Student: The target is small ribosomal subunit protein uS8 from Gammaproteobacteria: MSMQDPISDMISRVKNAQSRGHKEVLFNSSKIKLGICKVLESKGYIKQVEVIGEKPKEEIKVILKYFEDAPVIKEFNRASKPGLRKYFSFDQIPLVKGGLGTAIMTTSKGIISSDQAKKEKLGGELICTVF

The starting minibinder is: SEEERRRLREELERIAREFIEELRREPEKLEEIERRFVEAVKRLFSDLPDDDELRTFGRRMAWILYELWEKAVEEVRRR

A model of the two together, with the target as the first chain:
Amino acid sequence: MSMQDPISDMISRVKNAQSRGHKEVLFNSSKIKLGICKVLESKGYIKQVEVIGEKPKEEIKVILKYFEDAPVIKEFNRASKPGLRKYFSFDQIPLVKGGLGTAIMTTSKGIISSDQAKKEKLGGELICTVF
Amino acid sequence: SEEERRRLREELERIAREFIEELRREPEKLEEIERRFVEAVKRLFSDLPDDDELRTFGRRMAWILYELWEKAVEEVRRR
Repeated sequence: MSMQDPISDMISRVKNAQSRGHKEVLFNSSKIKLGICKVLESKGYIKQVEVIGEKPKEEIKVILKYFEDAPVIKEFNRASKPGLRKYFSFDQIPLVKGGLGTAIMTTSKGIISSDQAKKEKLGGELICTVF
Repeated sequence: SEEERRRLREELERIAREFIEELRREPEKLEEIERRFVEAVKRLFSDLPDDDELRTFGRRMAWILYELWEKAVEEVRRR
């Protein structure tokens, strides 16, 4: 578990909470974390995301989604890491499960899904993938 | 809604069966066939009503069917 990679920490917290069947999970807020969670919400991987508390101690609360007692998120993986960043043009973004999953990108217009990045012809850094 | 899930399941299963059979016949065209398989699934999902439970069911079905696809790909690559 890397304390130098807050995004990997968030991913681990979400996956651990799902494996335990928890209704929700909390972690420290940041712009990148919130952007990732908003993409997850819009794609239907989580039920809800909200920011709670006040600066400088804001937290993100994620309401997890399950279907027939199984987590909706099957895979949630870190792609770009400190020391090995992965950048792609809009037409070279890797497909997740042939295109049925989602890659989450940082771009000049913020944190968006691979589908949105392709539609808007925006390249950027591949943060993580979800399926 | 139960009828809707049944119809969606039947359509998704038909799509997977058709494309897996094509892959077994023409494994050298794997990339093209996979692209068309995914496009067919996505097209079916684009026509779904705004019903979170139905869309979540569809995602679960697509996950199961993509696992079957991956096993078929593994099978043809060993040959």

Tutor: Every structure and binding outcome here is computed rather than measured.

Student: The first variant swaps binder Arg5 to His, Lys42 to Leu and Arg60 to Leu. Arg5 grazes target Phe67, Lys42 hydrogen-bonds to target Gly99's backbone, and Arg60 lies against Phe67, bonding to its backbone. What happens to affinity?

Tutor: Predicted affinity rises sharply, making this the incumbent, the design that subsequent swaps build on. Leu42 meets target Leu100, and Leu60 meets target Phe67, Val72 and Lys74, though binder Glu67 loses its salt bridge to Lys74. Both patches probably suit nonpolar side chains, but no single swap can be credited.

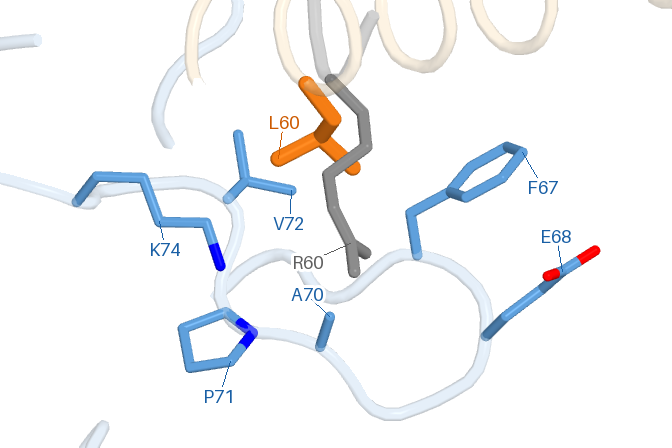
Arg60 to Leu beside target Phe67, Val72 and Lys74, with the old side chain gray, the new orange and target residues blue. Each close-up shows one of several predicted models, with close polar atoms joined by dashes; only those that persist from model to model count as bonds in the text.

Student: Evaluate Leu42 to Ser with Lys71 to Arg. Leu42 covers target Leu100, while Lys71 has no steady partner.

Tutor: A worse binder, as modelled, so the incumbent stays. Ser42 only brushes Leu100 and Arg71 remains unengaged. Small, polar serine probably leaves that hydrophobic surface exposed.

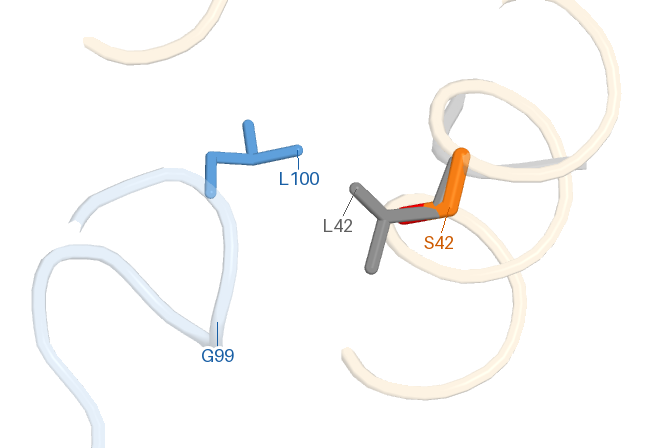
Leu42 to Ser near target Gly99 and Leu100.

Student: Binder Glu34 grazes target Gly98, Val41 touches target Leu100, and Asp52 forms a salt bridge with target Lys65. Is a variant with Glu34 to Lys, Val41 to Met and Asp52 to Ile stronger or weaker?

Tutor: Weaker, by prediction. Lys34 has no stable contact, Met41 keeps Leu100, and Ile52 meets target Lys43 and Gly44. Losing aspartate's charge pairing may hurt, although binder Glu53 takes over with Lys65.

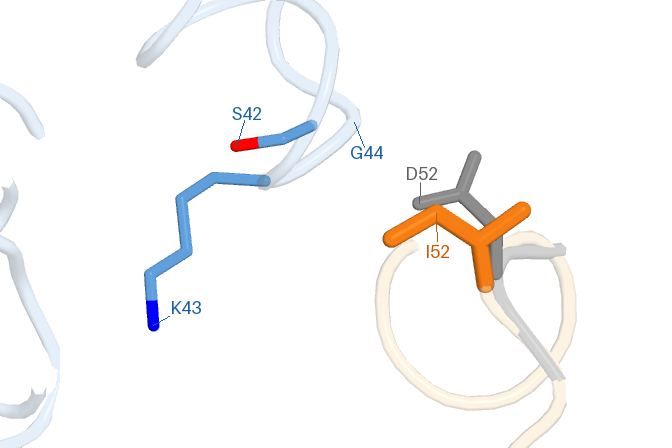
Asp52 to Ile near target Lys43 and Gly44, with the old binder overlaid on the new pose.

Student: Do Glu53 to Tyr, Leu60 to Asp and Glu70 to Ala improve recognition? Glu53 skims target Phe67, Leu60 covers the patch around it, and Glu70 pairs with target Lys97.

Tutor: No, predicted recognition worsens greatly. Tyr53 and Asp60 touch Phe67, and Asp60 bridges to target Lys74, but Ala70 loses Lys97. The new salt bridge may not repay stripping water from a charge beside an aromatic ring.

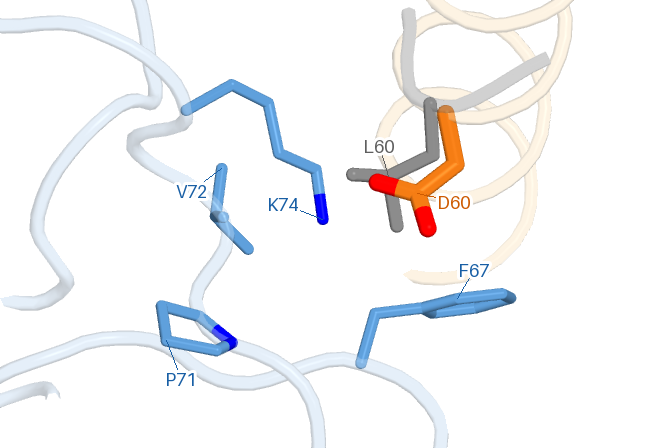
Leu60 to Asp near target Phe67, Val72 and Lys74.

Student: What do Val38 to Thr and Arg59 to Tyr do to affinity? Val38 rests on the target's Gly98 to Leu100 loop. Arg59 touches target Tyr45 and hydrogen-bonds to the backbone of target Lys43 and Gly44.

Tutor: They greatly reduce computed affinity. Thr38 bonds to Gly98's backbone but leaves target Gly99. Tyr59 keeps the Lys43 bond, losing the Gly44 bond and the Tyr45 contact. A rigid ring may fit poorly there.

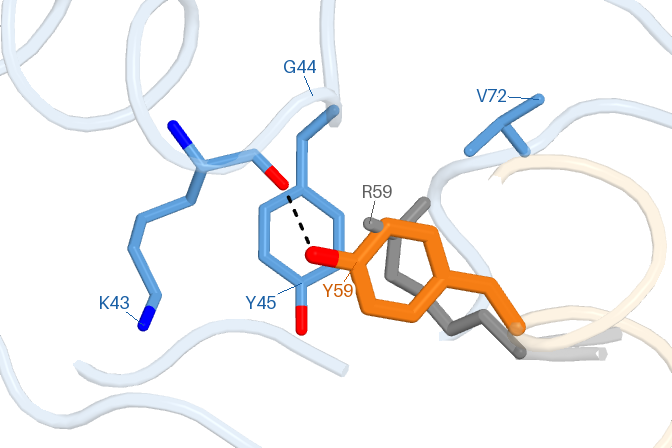
Arg59 to Tyr near target Lys43, Gly44 and Tyr45.

Student: Evaluate Phe57 to Val, Leu60 to Phe and Tyr66 to Phe. Phe57 and Leu60 share target Phe67, while Tyr66 touches target Lys97 and Leu100.

Tutor: Predicted to bind worse. Those contacts persist, but Phe60 trades target Val72 for Ala70. The reshaped pair perhaps fits less snugly around Phe67.

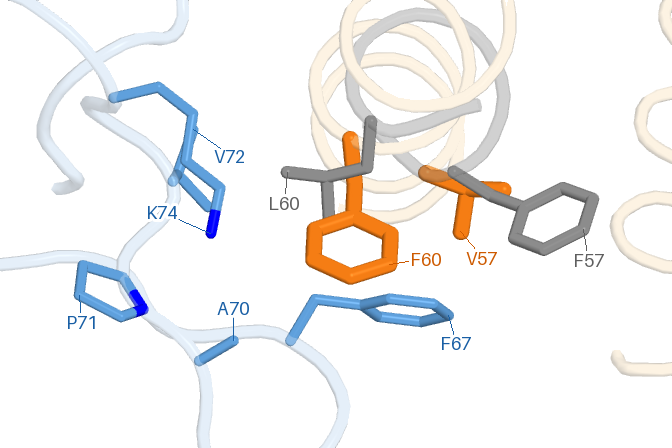
Leu60 to Phe and Phe57 to Val around target Phe67, Ala70 and Val72.

Student: Is Arg59 to Leu with Trp63 to Tyr stronger or weaker? Arg59 makes those backbone bonds, and Trp63 lies against target Lys74 and Phe131.

Tutor: Stronger in the prediction, and it becomes the incumbent. Leu59 sits against target Gly44 and Tyr45, Tyr63 keeps tryptophan's partners, and binder Thr56 gains a hydrogen bond to target Lys65. Compact nonpolar packing may outweigh arginine's bonds, though either swap could be responsible.

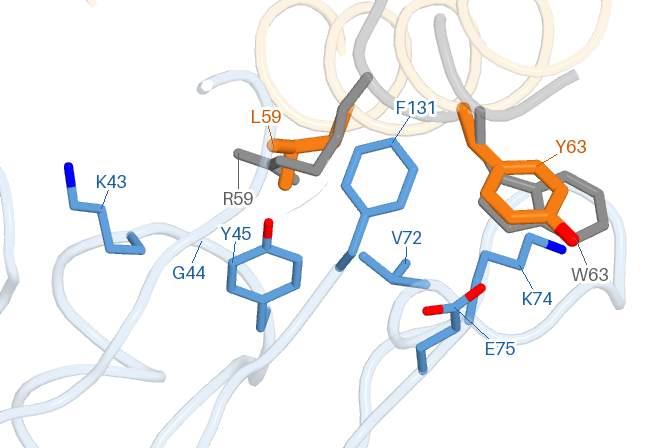
Arg59 to Leu and Trp63 to Tyr near target Gly44, Tyr45, Lys74 and Phe131.

Student: Do Thr56 to Phe and Leu60 to Phe improve recognition? Thr56 nestles among target Lys65, Phe67 and Val72, and Leu60 now touches just Phe67.

Tutor: No, modelled recognition is far worse, and no reliable binding arrangement emerges. Crowding by two rings is plausible, but there are no contacts to confirm it.

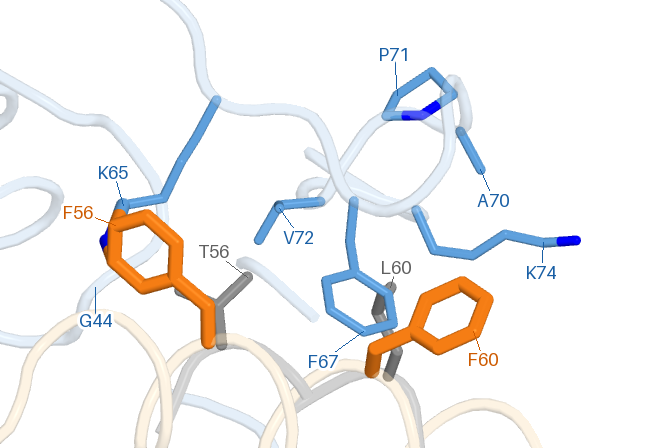
Thr56 to Phe and Leu60 to Phe near target Lys65, Phe67 and Val72.

Student: How do Glu13 to Ala, Tyr63 to Ser and Tyr66 to Phe affect affinity? Glu13 is unengaged, Tyr63 touches target Lys74 and Phe131, and Tyr66 spans target Lys97, Gly98, Leu100 and Phe131.

Tutor: Expected affinity falls steeply. Ala13 stays unengaged, Ser63 loses Lys74, and Phe66 loses Phe131. Serine is probably too small to replace a ring.

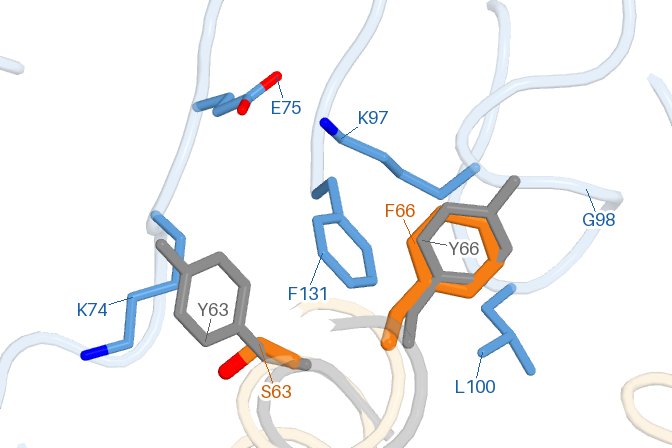
Tyr63 to Ser and Tyr66 to Phe near target Lys74, Lys97 and Phe131.

Student: Evaluate Phe57 to Met, Leu59 to Ser and Glu70 to Arg. Phe57 touches target Phe67, Leu59 covers target Gly44 and Tyr45, and Glu70 now only grazes target Lys97.

Tutor: A much worse binder, by prediction. Met57 keeps Phe67, but Ser59 and Arg70 hold nothing steadily. Losing leucine's packing is a likely cost.

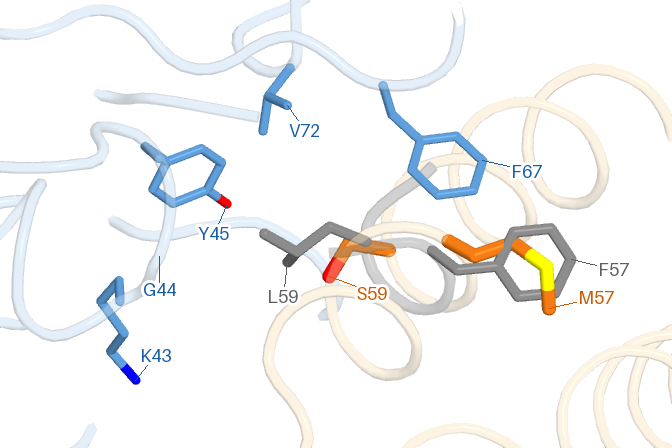
Leu59 to Ser and Phe57 to Met near target Gly44, Tyr45 and Phe67.

Student: Binder His5 skims target Phe67, Ile20 has no steady partner, and Asp52 pairs with target Lys65. Is binding stronger or weaker with His5 to Arg, Ile20 to Leu and Asp52 to Pro?

Tutor: Far weaker, as computed. Arg5 and Leu20 change little, but Pro52 loses the salt bridge and binder Thr56 slips off target Val72. The missing charge probably matters, and proline may also disturb the helix.

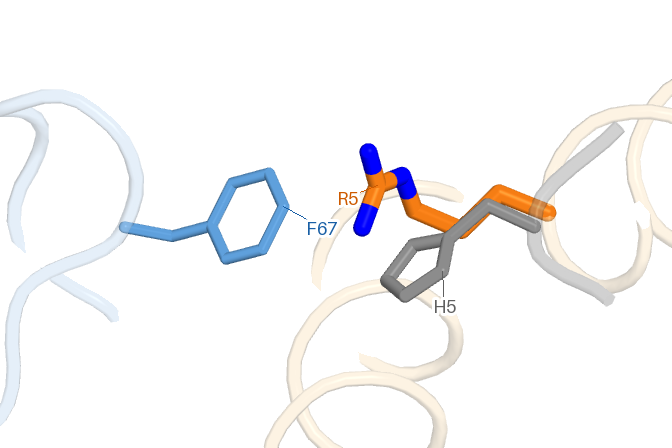
His5 to Arg near target Phe67.

Student: Do Leu59 to Tyr, Leu60 to Ile and Tyr66 to Gln improve recognition? The old residues cover the target around Tyr45, Phe67 and Leu100, respectively.

Tutor: No, predicted recognition deteriorates badly. The binder cannot be placed with confidence, so contacts cannot explain why.

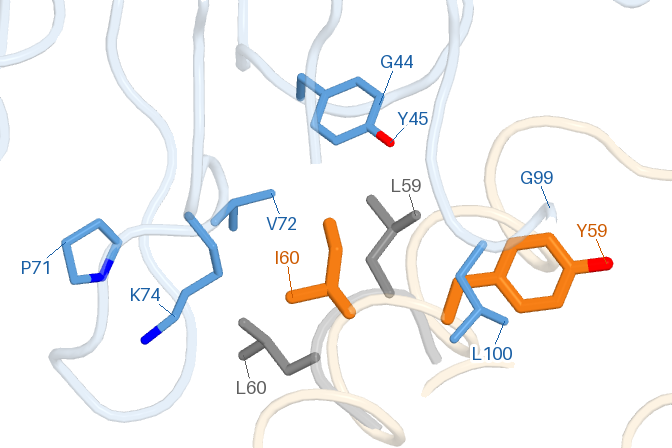
Leu59 to Tyr and Leu60 to Ile near target Tyr45, Val72 and Lys74.

Student: What do Glu53 to Phe and Thr56 to Trp do to affinity? Both old residues touch target Phe67, and Thr56 bonds to target Lys65.

Tutor: They lower predicted affinity severely, leaving no dependable pose. I suspect position 56 lacks room for a ring.

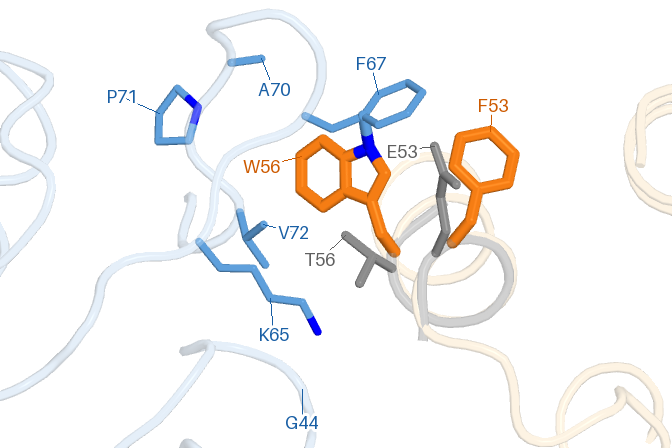
Thr56 to Trp and Glu53 to Phe near target Lys65, Phe67 and Val72.

Student: Evaluate His5 to Arg, Glu34 to Phe and Leu60 to Met. His5 brushes target Phe67, Glu34 brushes target Gly98, and Leu60 rests on Phe67.

Tutor: A better binder in the prediction, and the new incumbent. Arg5 still only skims Phe67, Phe34 lies on target Lys97 and Gly98, and Met60 reaches target Phe67, Val72 and Lys74. Broader nonpolar coverage from either probably helps, even though binder Leu42 leaves target Leu100.

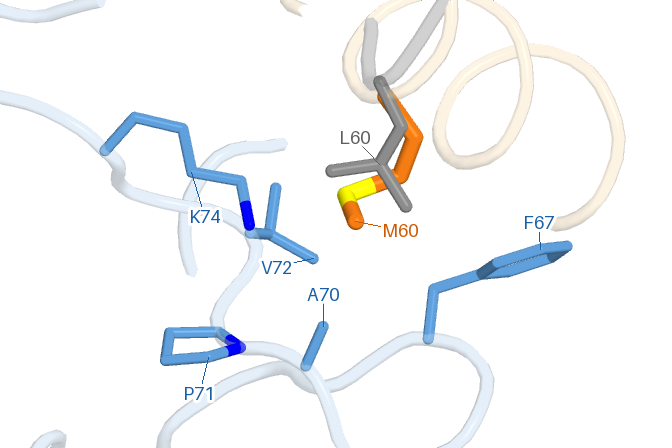
Leu60 to Met near target Phe67, Val72 and Lys74.

Student: Is Arg55 to Tyr with Thr56 to Tyr stronger or weaker? Arg55 bonds to target Ser42's backbone and touches target Lys43 and Gly44, but sits near the like charge of target Lys65, Thr56's hydrogen-bond partner.

Tutor: Much weaker, as modelled, with no trustworthy placement. Any relief of repulsion is perhaps outweighed by bulk at 56.

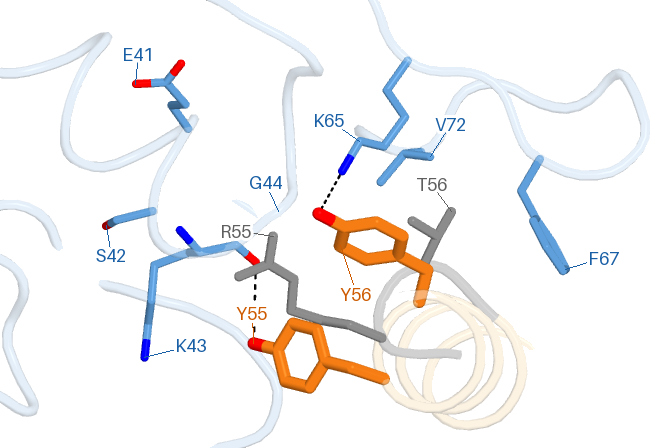
Arg55 to Tyr and Thr56 to Tyr near target Ser42, Lys65 and Phe67.

Student: Do Val38 to Ile, Met60 to Lys and Tyr66 to Asp improve recognition? Val38 touches target Gly98, Gly99 and Leu100, Met60 covers the target's Phe67 patch, and Tyr66 touches target Lys97, Leu100 and Phe131.

Tutor: No, computed recognition worsens. Lys60 forms a salt bridge with target Glu68, and Asp66 with Lys97. However, Ile38 loses Gly99, Lys60 loses target Val72 and Lys74, and Asp66 loses Leu100. The charge pairs apparently cannot replace that packing.

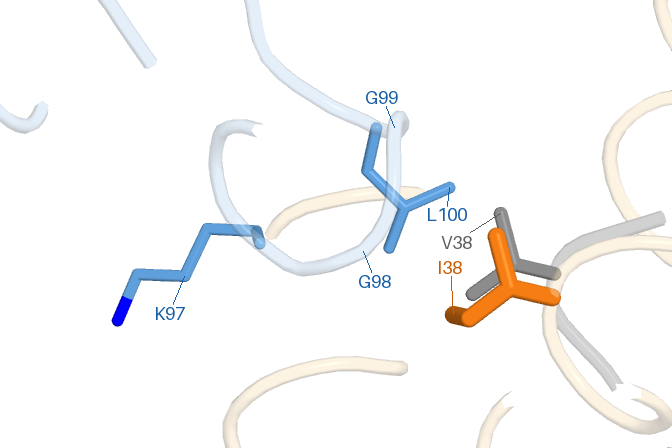
Val38 to Ile near target Gly98, Gly99 and Leu100.

Student: Which design is best overall?

Tutor: The incumbent, predicted to bind far better than the start, with a confidently modelled interface. It carries Glu34 to Phe, Lys42 to Leu, Arg59 to Leu, Arg60 to Met and Trp63 to Tyr, with Arg5 restored: SEEERRRLREELERIAREFIEELRREPEKLEEIFRRFVEAVLRLFSDLPDDDELRTFGLMMAYILYELWEKAVEEVRRR

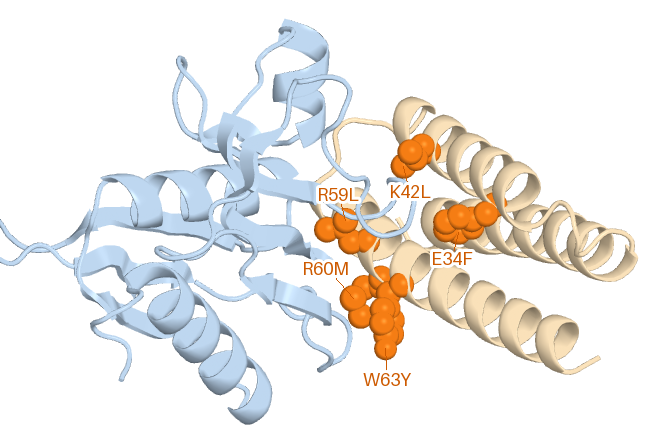
The final complex, with the target pale blue, the binder pale orange and side chains that differ from the start as orange spheres.

Student: What does this target want from a binder?

Tutor: The predictions favor mostly nonpolar coverage, though swaps always come in groups, so each preference is an inference. On the binder's third helix, they favor leucine at 59 against target Gly44 and Tyr45, phenylalanine at 57 and methionine or leucine at 60 around target Phe67, and tyrosines at 63 and 66 by target Phe131. Binder Asp52 and compact Thr56 supply polar partners for target Lys65. On the second helix, Phe34, Val38 and Val41 cover the target's loop from Lys97 to Leu100.

They disfavor aromatic rings at 56, tyrosine or serine at 59, charge or phenylalanine at 60, serine at 63, and giving up Asp52 or Tyr66, even where a new salt bridge appears in exchange.